# Side-chain swaps in a minibinder against a Pseudonocardiaceae protease

The target is a protease from the bacterial family Pseudonocardiaceae, and the sequence used may represent just one domain.

Target sequence: MRNRLLGLALAAGGTLLLVGATPANAASEPATESNPSASALVLTSNPGEEVSPFARSVALTCQPAGGTHPEPVFACNELASVDGDINKLDVRTDQACTFIYAPVTVTATGVWDGRKVEYKETFPNDCVLTSYTGHVFRF

Starting 70-residue minibinder: GAFERVKEFLRKKYGLTPDLDPADLEAIRLAFDGSDEEAEEAAEKVEDEDMRGFVEYMRRNREKIIAKAQ

Computed backbone of the complex, before any changes:
Amino acid sequence: MRNRLLGLALAAGGTLLLVGATPANAASEPATESNPSASALVLTSNPGEEVSPFARSVALTCQPAGGTHPEPVFACNELASVDGDINKLDVRTDQACTFIYAPVTVTATGVWDGRKVEYKETFPNDCVLTSYTGHVFRF
Amino acid sequence: GAFERVKEFLRKKYGLTPDLDPADLEAIRLAFDGSDEEAEEAAEKVEDEDMRGFVEYMRRNREKIIAKAQ
Repeated sequence: MRNRLLGLALAAGGTLLLVGATPANAASEPATESNPSASALVLTSNPGEEVSPFARSVALTCQPAGGTHPEPVFACNELASVDGDINKLDVRTDQACTFIYAPVTVTATGVWDGRKVEYKETFPNDCVLTSYTGHVFRF
Repeated sequence: GAFERVKEFLRKKYGLTPDLDPADLEAIRLAFDGSDEEAEEAAEKVEDEDMRGFVEYMRRNREKIIAKAQ
């Protein structure tokens, strides 16, 4: 793997001798260099109080909304309302939950509007998780 | 203390109600306001296993819950 990434050396592959590649290649390589506000997160969820290697995982992209998340438009809109600060999500204000203890741990890692996101939280049950985070971790 | 600051938030997000068993309410209060010893002792008096787990969860996550209530 890393050997391929000498790889980045691909670039070393600027071998595109043909160079038709010249600047065109340059223009095509890193599309994201000056880029707009793309957001991409990997979201995980698993039962229990600790992150698990068997967690369910989805990709969420925003602007445009997409990825493997089942409801990316709702999730992106909810994240946008707090400018990607997941700790500030407080989506449902009229939902009363119970004191059933069935903990769930969620994580989010990636980028929101150019800013790094690294988030982990354990909630005491799915109701409380949903009351805070809405659709974001509903997968 | 901290419990009074988060009390309304606990009603909204966690279902805190005035008709909880007094031992449960005291354990929740001490999860926010008590020392480690006080919180542990109060949690042991909670009879319901789900409620006890929840109280212990609140103690472990005290700082995060307080921050969210701000």

The site includes a target loop bearing V91, T93, F99 and Y101, the stretch from E121 to P124, and a helix bearing V128 and Y132. The starting binder met it mainly with helices 1 and 4.

Each variant was built on the best design so far, called the incumbent. Every structure and outcome here reflects a computer model's reading of the interface, with nothing measured at the bench.

## K13L

With K13L, the complex was predicted to form far more readily. In binder helix 1, K13 had made a salt bridge to target D90 and hydrogen bonds to the backbone of R92 and S131. Leucine gave these up, stayed against target Y132, and formed a backbone-to-backbone hydrogen bond with C97.

Binder F9 also shifted from target Y132 to V91 and T93, while binder Y14 reached target F99. Losing the charge may have let the helix settle into a better position. This variant became the incumbent.

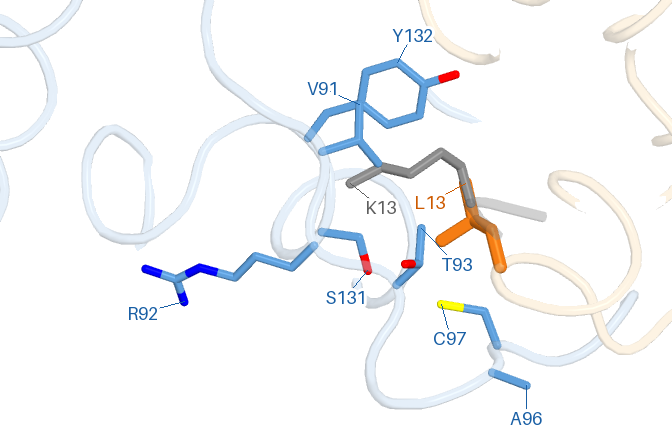
K13L is shown with the old side chain in gray, the new one in orange, and target residues including R92, C97 and Y132 in blue. Each close-up shows one of several predicted models, with close polar atoms joined by dashes; the description keeps to bonds found in a majority of the models.

## L20Q/M58I

For the binder carrying L20Q/M58I, modelled association was strongly disfavored relative to the incumbent. Binder loop residue L20 had rested on target F99, which glutamine only grazed. In helix 4, isoleucine lost the faint contact M58 had with the same ring.

Binder L16 picked up F99, but binder F9 and K12 lost their hold on the target's V91/T93 patch. A polar amide probably covers F99 poorly, although either swap could be responsible. Both were dropped.

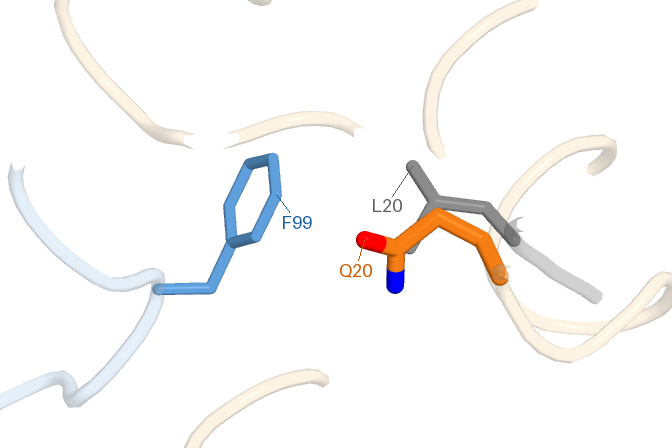
L20Q is shown beside target F99.

## E4D/L20F

E4D/L20F was computed to be a probable improvement in binding. Position 4, in binder helix 1, had no lasting target contact with either side chain. F20 lay against target F99 as leucine had, while contacts from binder L13 to target Y132 and binder F54 to target T98 disappeared.

A broad aromatic face may suit F99, but L20F was never tested alone. Both swaps joined K13L in the incumbent.

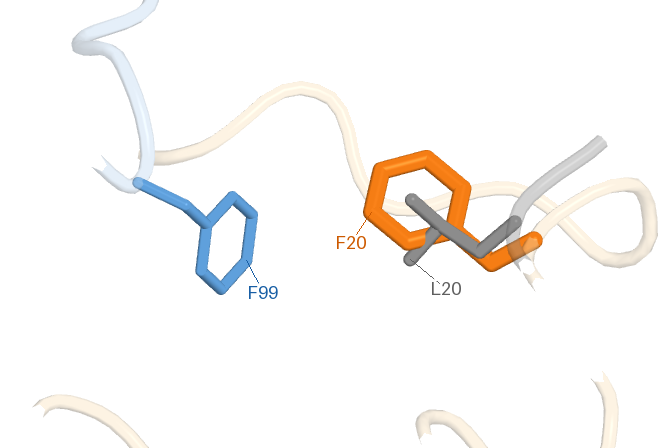
L20F is shown beside target F99.

## Y57L/R60A

In this model, Y57L/R60A appeared to leave the binder much worse at binding. On binder helix 4, Y57 had covered target P124, and R60 had made a salt bridge to target E49 and a hydrogen bond to Y101.

The variant could not be placed reliably, so its contacts are unknown. Aromatic rings often fit well against proline, and alanine cannot replace arginine's polar bonds, so either loss could have mattered. The incumbent stood.

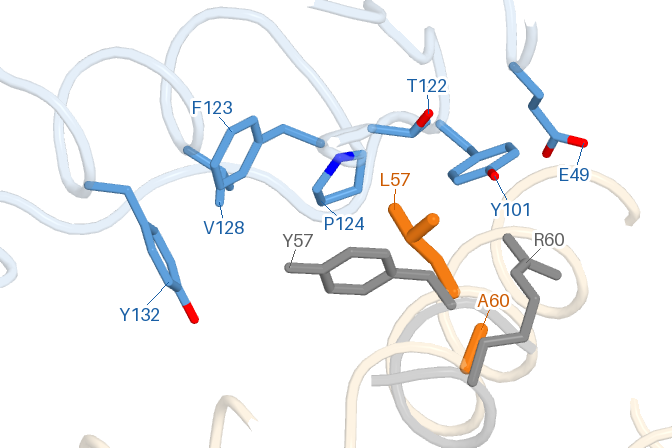
Y57L/R60A is laid onto the incumbent's pose near target E49, Y101 and P124.

## K12L/F20L

Relative to the incumbent, K12L/F20L was predicted to bind worse. L12, in binder helix 1, still touched target T93, and binder L20 still touched target F99, so the contacts do not explain the decline. The result fits a preference for phenylalanine over leucine at position 20, though removing lysine's charge may also have contributed. Neither swap was kept.

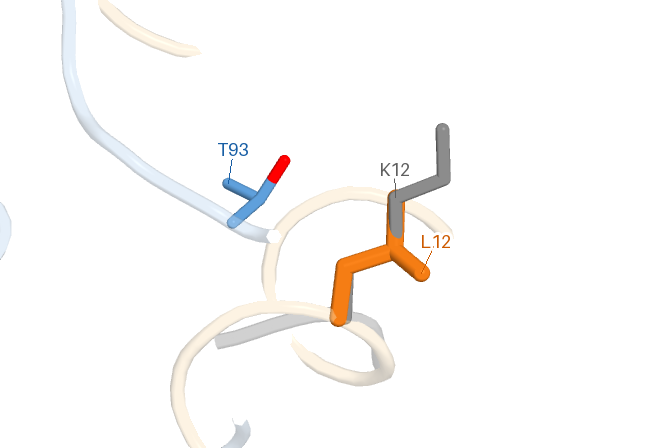
K12L is shown beside target T93.

## D50Y/Y57V

With D50Y/Y57V, the complex was expected to form far less readily. On binder helix 4, D50 had nestled against target I100 and Y101, hydrogen-bonding to the latter's backbone, while Y57 had met target P124.

No trustworthy arrangement emerged for the variant. Tyrosine may be too bulky for aspartate's niche, and valine is both short and poorly suited to helices. The pair was discarded.

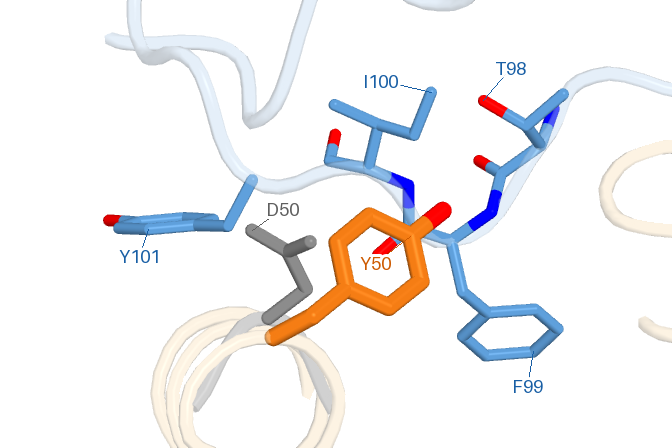
D50Y is overlaid on the incumbent's pose beside target T98, F99, I100 and Y101.

## F20M/F54A

For the binder carrying F20M/F54A, predicted association was about level with the incumbent's. Binder M20 kept the contact with target F99. In binder helix 4, F54 had spanned target F99, I100, Y101 and P124, whereas alanine reached only F99.

New contacts may have compensated: binder Y14 met target T98, binder L16 met target F99, and binder Y57 hydrogen-bonded to the backbone of target T122. A well-connected side chain can thus prove replaceable. With no clear gain, the incumbent stayed.

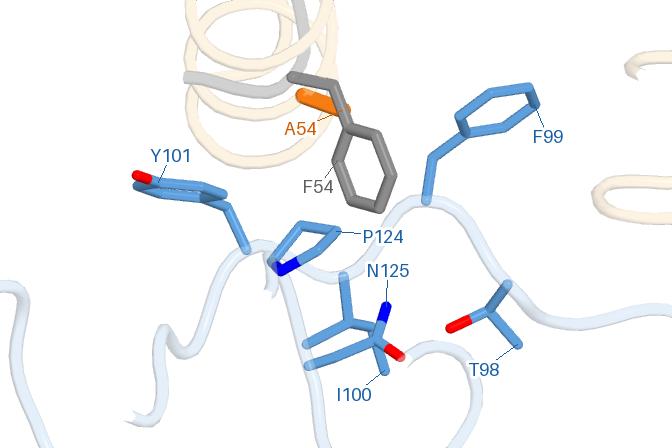
F54A is shown among target F99, I100, Y101 and P124.

## K12N

K12N was computed to make a much poorer binder. Binder K12 had lain along target T93, but asparagine only brushed R92, Q95 and A96. Binder F9, L13 and K68 all lost target V91, and the first two moved onto target Y132.

Lysine's hydrocarbon stem probably supplies packing here, a role leucine could partly fill and a short amide could not. The swap was rejected.

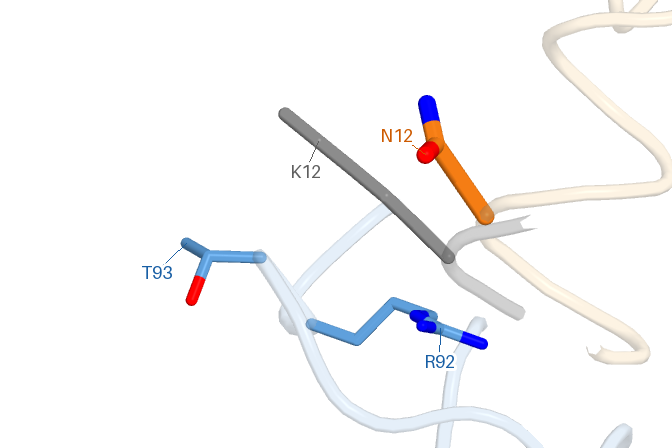
K12N is shown near target R92 and T93.

## A23E/K64R

In the model, A23E/K64R appeared to weaken binding. Position 23, in binder helix 2, had no persistent target contact before or after. In helix 4, R64 preserved lysine's packing and salt bridge with target E121. These unchanged contacts leave the decline unexplained, and neither swap was carried forward.

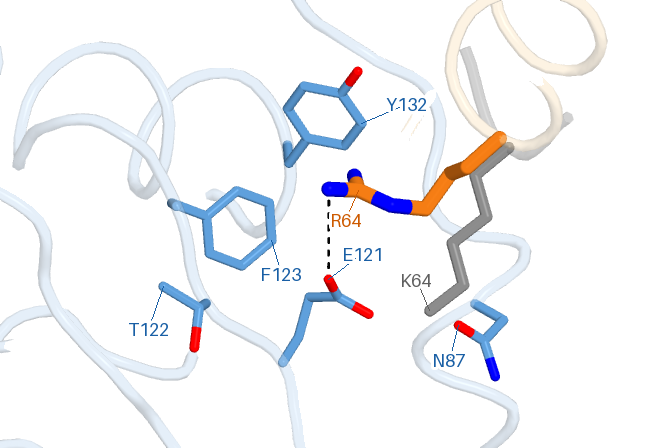
K64R is shown with target N87, E121 and Y132.

## A2V/D33E

Against the incumbent, A2V/D33E was predicted to bind far worse. Neither position, in binder helices 1 and 2 respectively, steadily touched the target in either design.

Even so, binder K12 left target T93, binder K64 lost its salt bridge to target E121, and binder K68 lost its hydrogen bond to target L89. Fresh packing appeared on target Y101, V128 and Y132. An indirect shift of the helices is possible, but the cause is unclear. Both swaps were dropped.

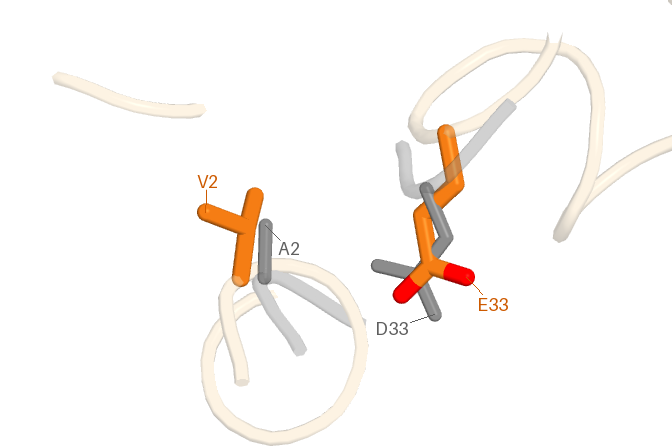
A2V/D33E is shown with no target residue close enough to draw.

## K68M

With K68M, the modelled complex formed far less readily. Near the end of binder helix 4, K68 had hydrogen-bonded to the backbone of target N87 and L89 while leaning on V91 and Y132. Methionine retained the packing without those bonds, and binder L13 lost target V91.

This single swap suggests that lysine's amino tip, a good partner for backbone carbonyls, mattered beyond its greasy stem. K68 was retained.

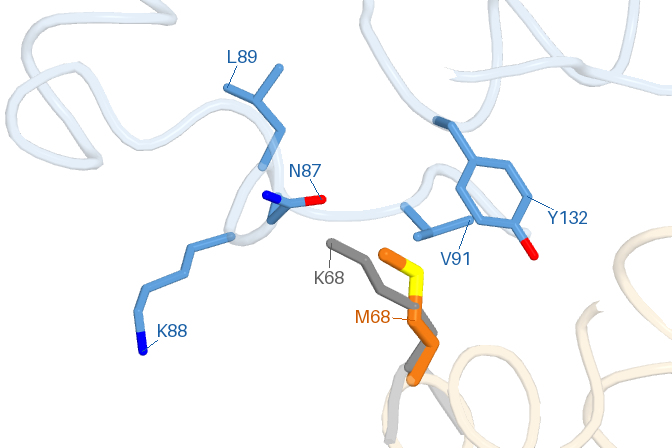
K68M is shown with target N87, L89, V91 and Y132.

## F20Y/F54I

For the binder carrying F20Y/F54I, computed association was heavily disfavored. Binder Y20 still met target F99, and binder I54 kept the partners of F54. Farther away, binder F9 and L13 lost target V91 and binder K12 lost target T93, although L13 gained target V128.

Because alanine had been tolerated at position 54, losing the ring is an insufficient explanation. Isoleucine's branching or tyrosine's hydroxyl may have disturbed the fit. The incumbent remained.

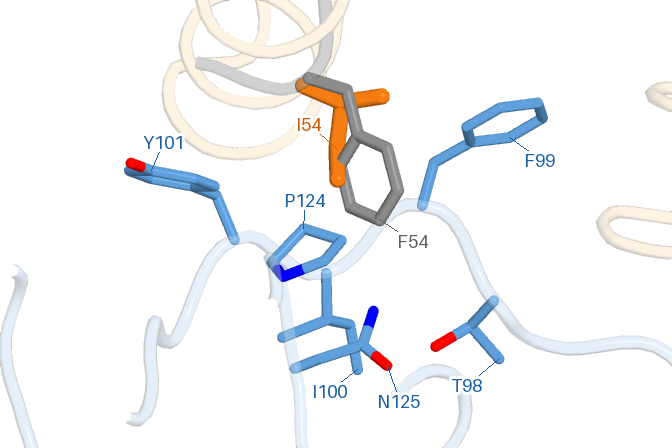
F54I is shown among target F99, I100, Y101 and P124.

## Y14M/F54Y

The prediction for Y14M/F54Y was a much worse binder. In binder helix 1, Y14 had linked target F99 and V128, but methionine held only F99. Binder Y54 lost phenylalanine's contact with target Y101, which binder Y57 picked up.

Helix 1 also traded target V91 and T93 for Y132. Either a slimmer residue at 14 or an added hydroxyl at 54 might have displaced it. Neither swap was adopted.

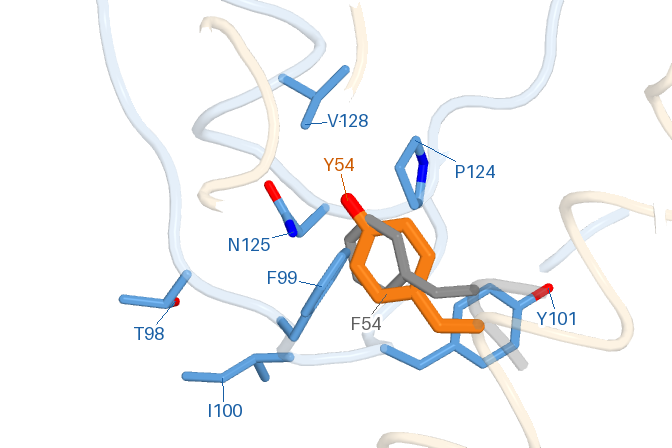
F54Y is shown with target F99, Y101, P124 and V128.

## R5Q/G53K

In this model, R5Q/G53K appeared to leave the binder better at binding. Position 5, in binder helix 1, made no stable target contact either way. In helix 4, G53 had scarcely reached target Y101, whereas lysine lay against it. Binder Y14 gained target C97, while binder L13 lost target V91. Target Y101 lost its contact with binder F54 and its hydrogen bond with binder D50.

Lysine can cover an aromatic face and favors helices more than glycine does. That plausibly explains the gain, though R5Q may have contributed. Both swaps entered the incumbent.

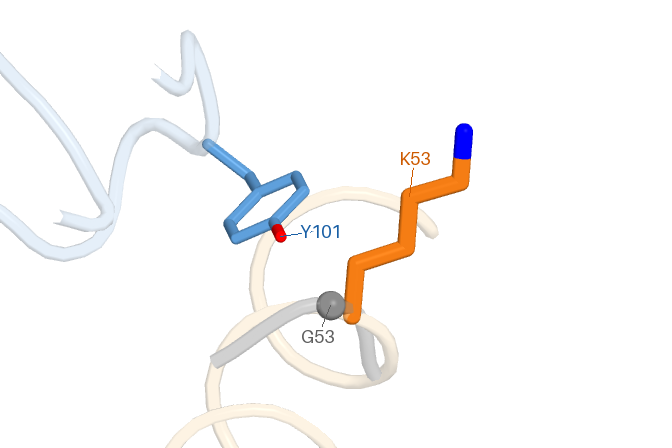
G53K is shown beside target Y101.

## Y57Q/I65V

Relative to the new incumbent, Y57Q/I65V was expected to bind far worse. On binder helix 4, Y57 had rested on target P124 and I65 had skimmed target Y132. The variant's placement was too uncertain to assign contacts.

Leucine, valine and glutamine at position 57 had now each accompanied this problem. That points to the tyrosine, although a second swap was always present. The pair was rejected.

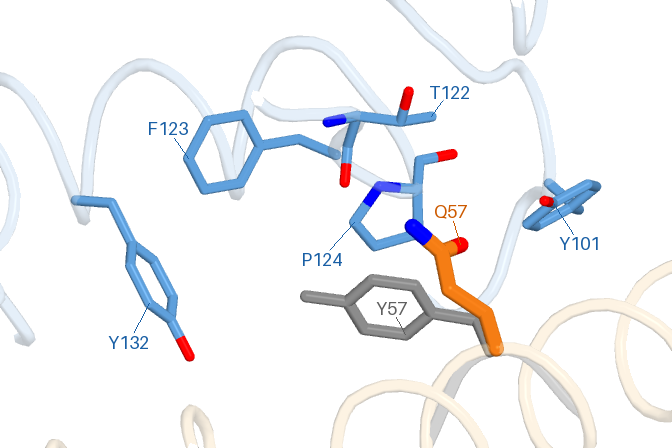
Y57Q is superimposed on the incumbent's pose near target Y101, T122 and P124.

## K64N

With K64N, the complex was predicted to form much less readily. Binder K64's salt bridge to target E121 became a hydrogen bond from neutral asparagine. New contacts from binder I28 to target F99 and binder Y57 to target Y101 did not make up the difference. A long, positive side chain probably suits this glutamate better, and K64 stayed.

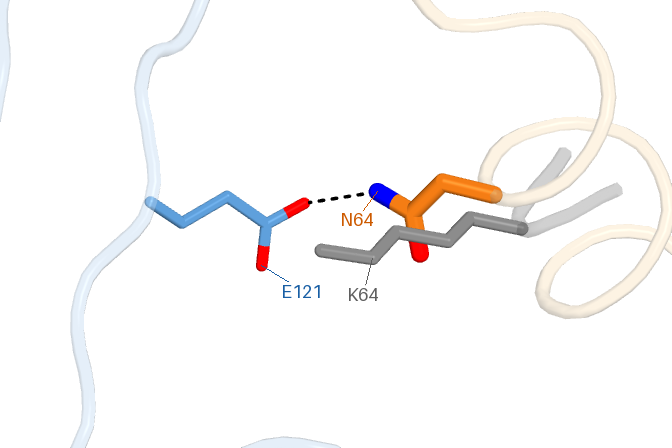
K64N is shown beside target E121.

## The final design and what the predictions favor

The best design overall carried E4D/R5Q/K13L/L20F/G53K. It was predicted to bind far better than the start, with a confidently modelled interface.

Final sequence: GAFDQVKEFLRKLYGLTPDFDPADLEAIRLAFDGSDEEAEEAAEKVEDEDMRKFVEYMRRNREKIIAKAQ

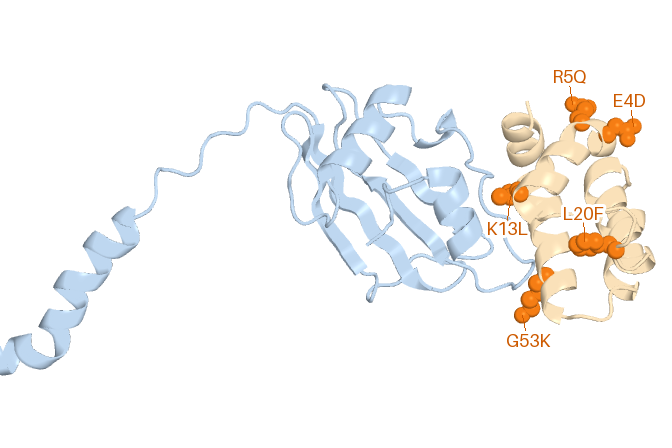
The final complex is shown with the target in pale blue, the binder in pale orange, and side chains that differ from the start as orange spheres.

In binder helix 1, the predictions favor leucine at 13, whose backbone pairs with target C97, and lysine at 12 against target T93, flanked by the aromatics F9 and Y14. Target F99 appears to prefer nonpolar surroundings, supplied by binder Y14, L16, F20, M51, F54 and M58. Position 54 tolerated alanine alongside F20M.

In binder helix 4, they favor D50, K53 and R60 around target Y101, and tyrosine at 57 over target P124, although this evidence comes from paired swaps. Single swaps support lysine at 64 for target E121 and at 68 for the target backbone at N87 and L89.

The predictions argue against asparagine at binder position 12, neutral replacements at 64 or 68, and, less certainly, polar groups at 20 or removal of Y57. Even mild swaps away from the interface should not be assumed harmless.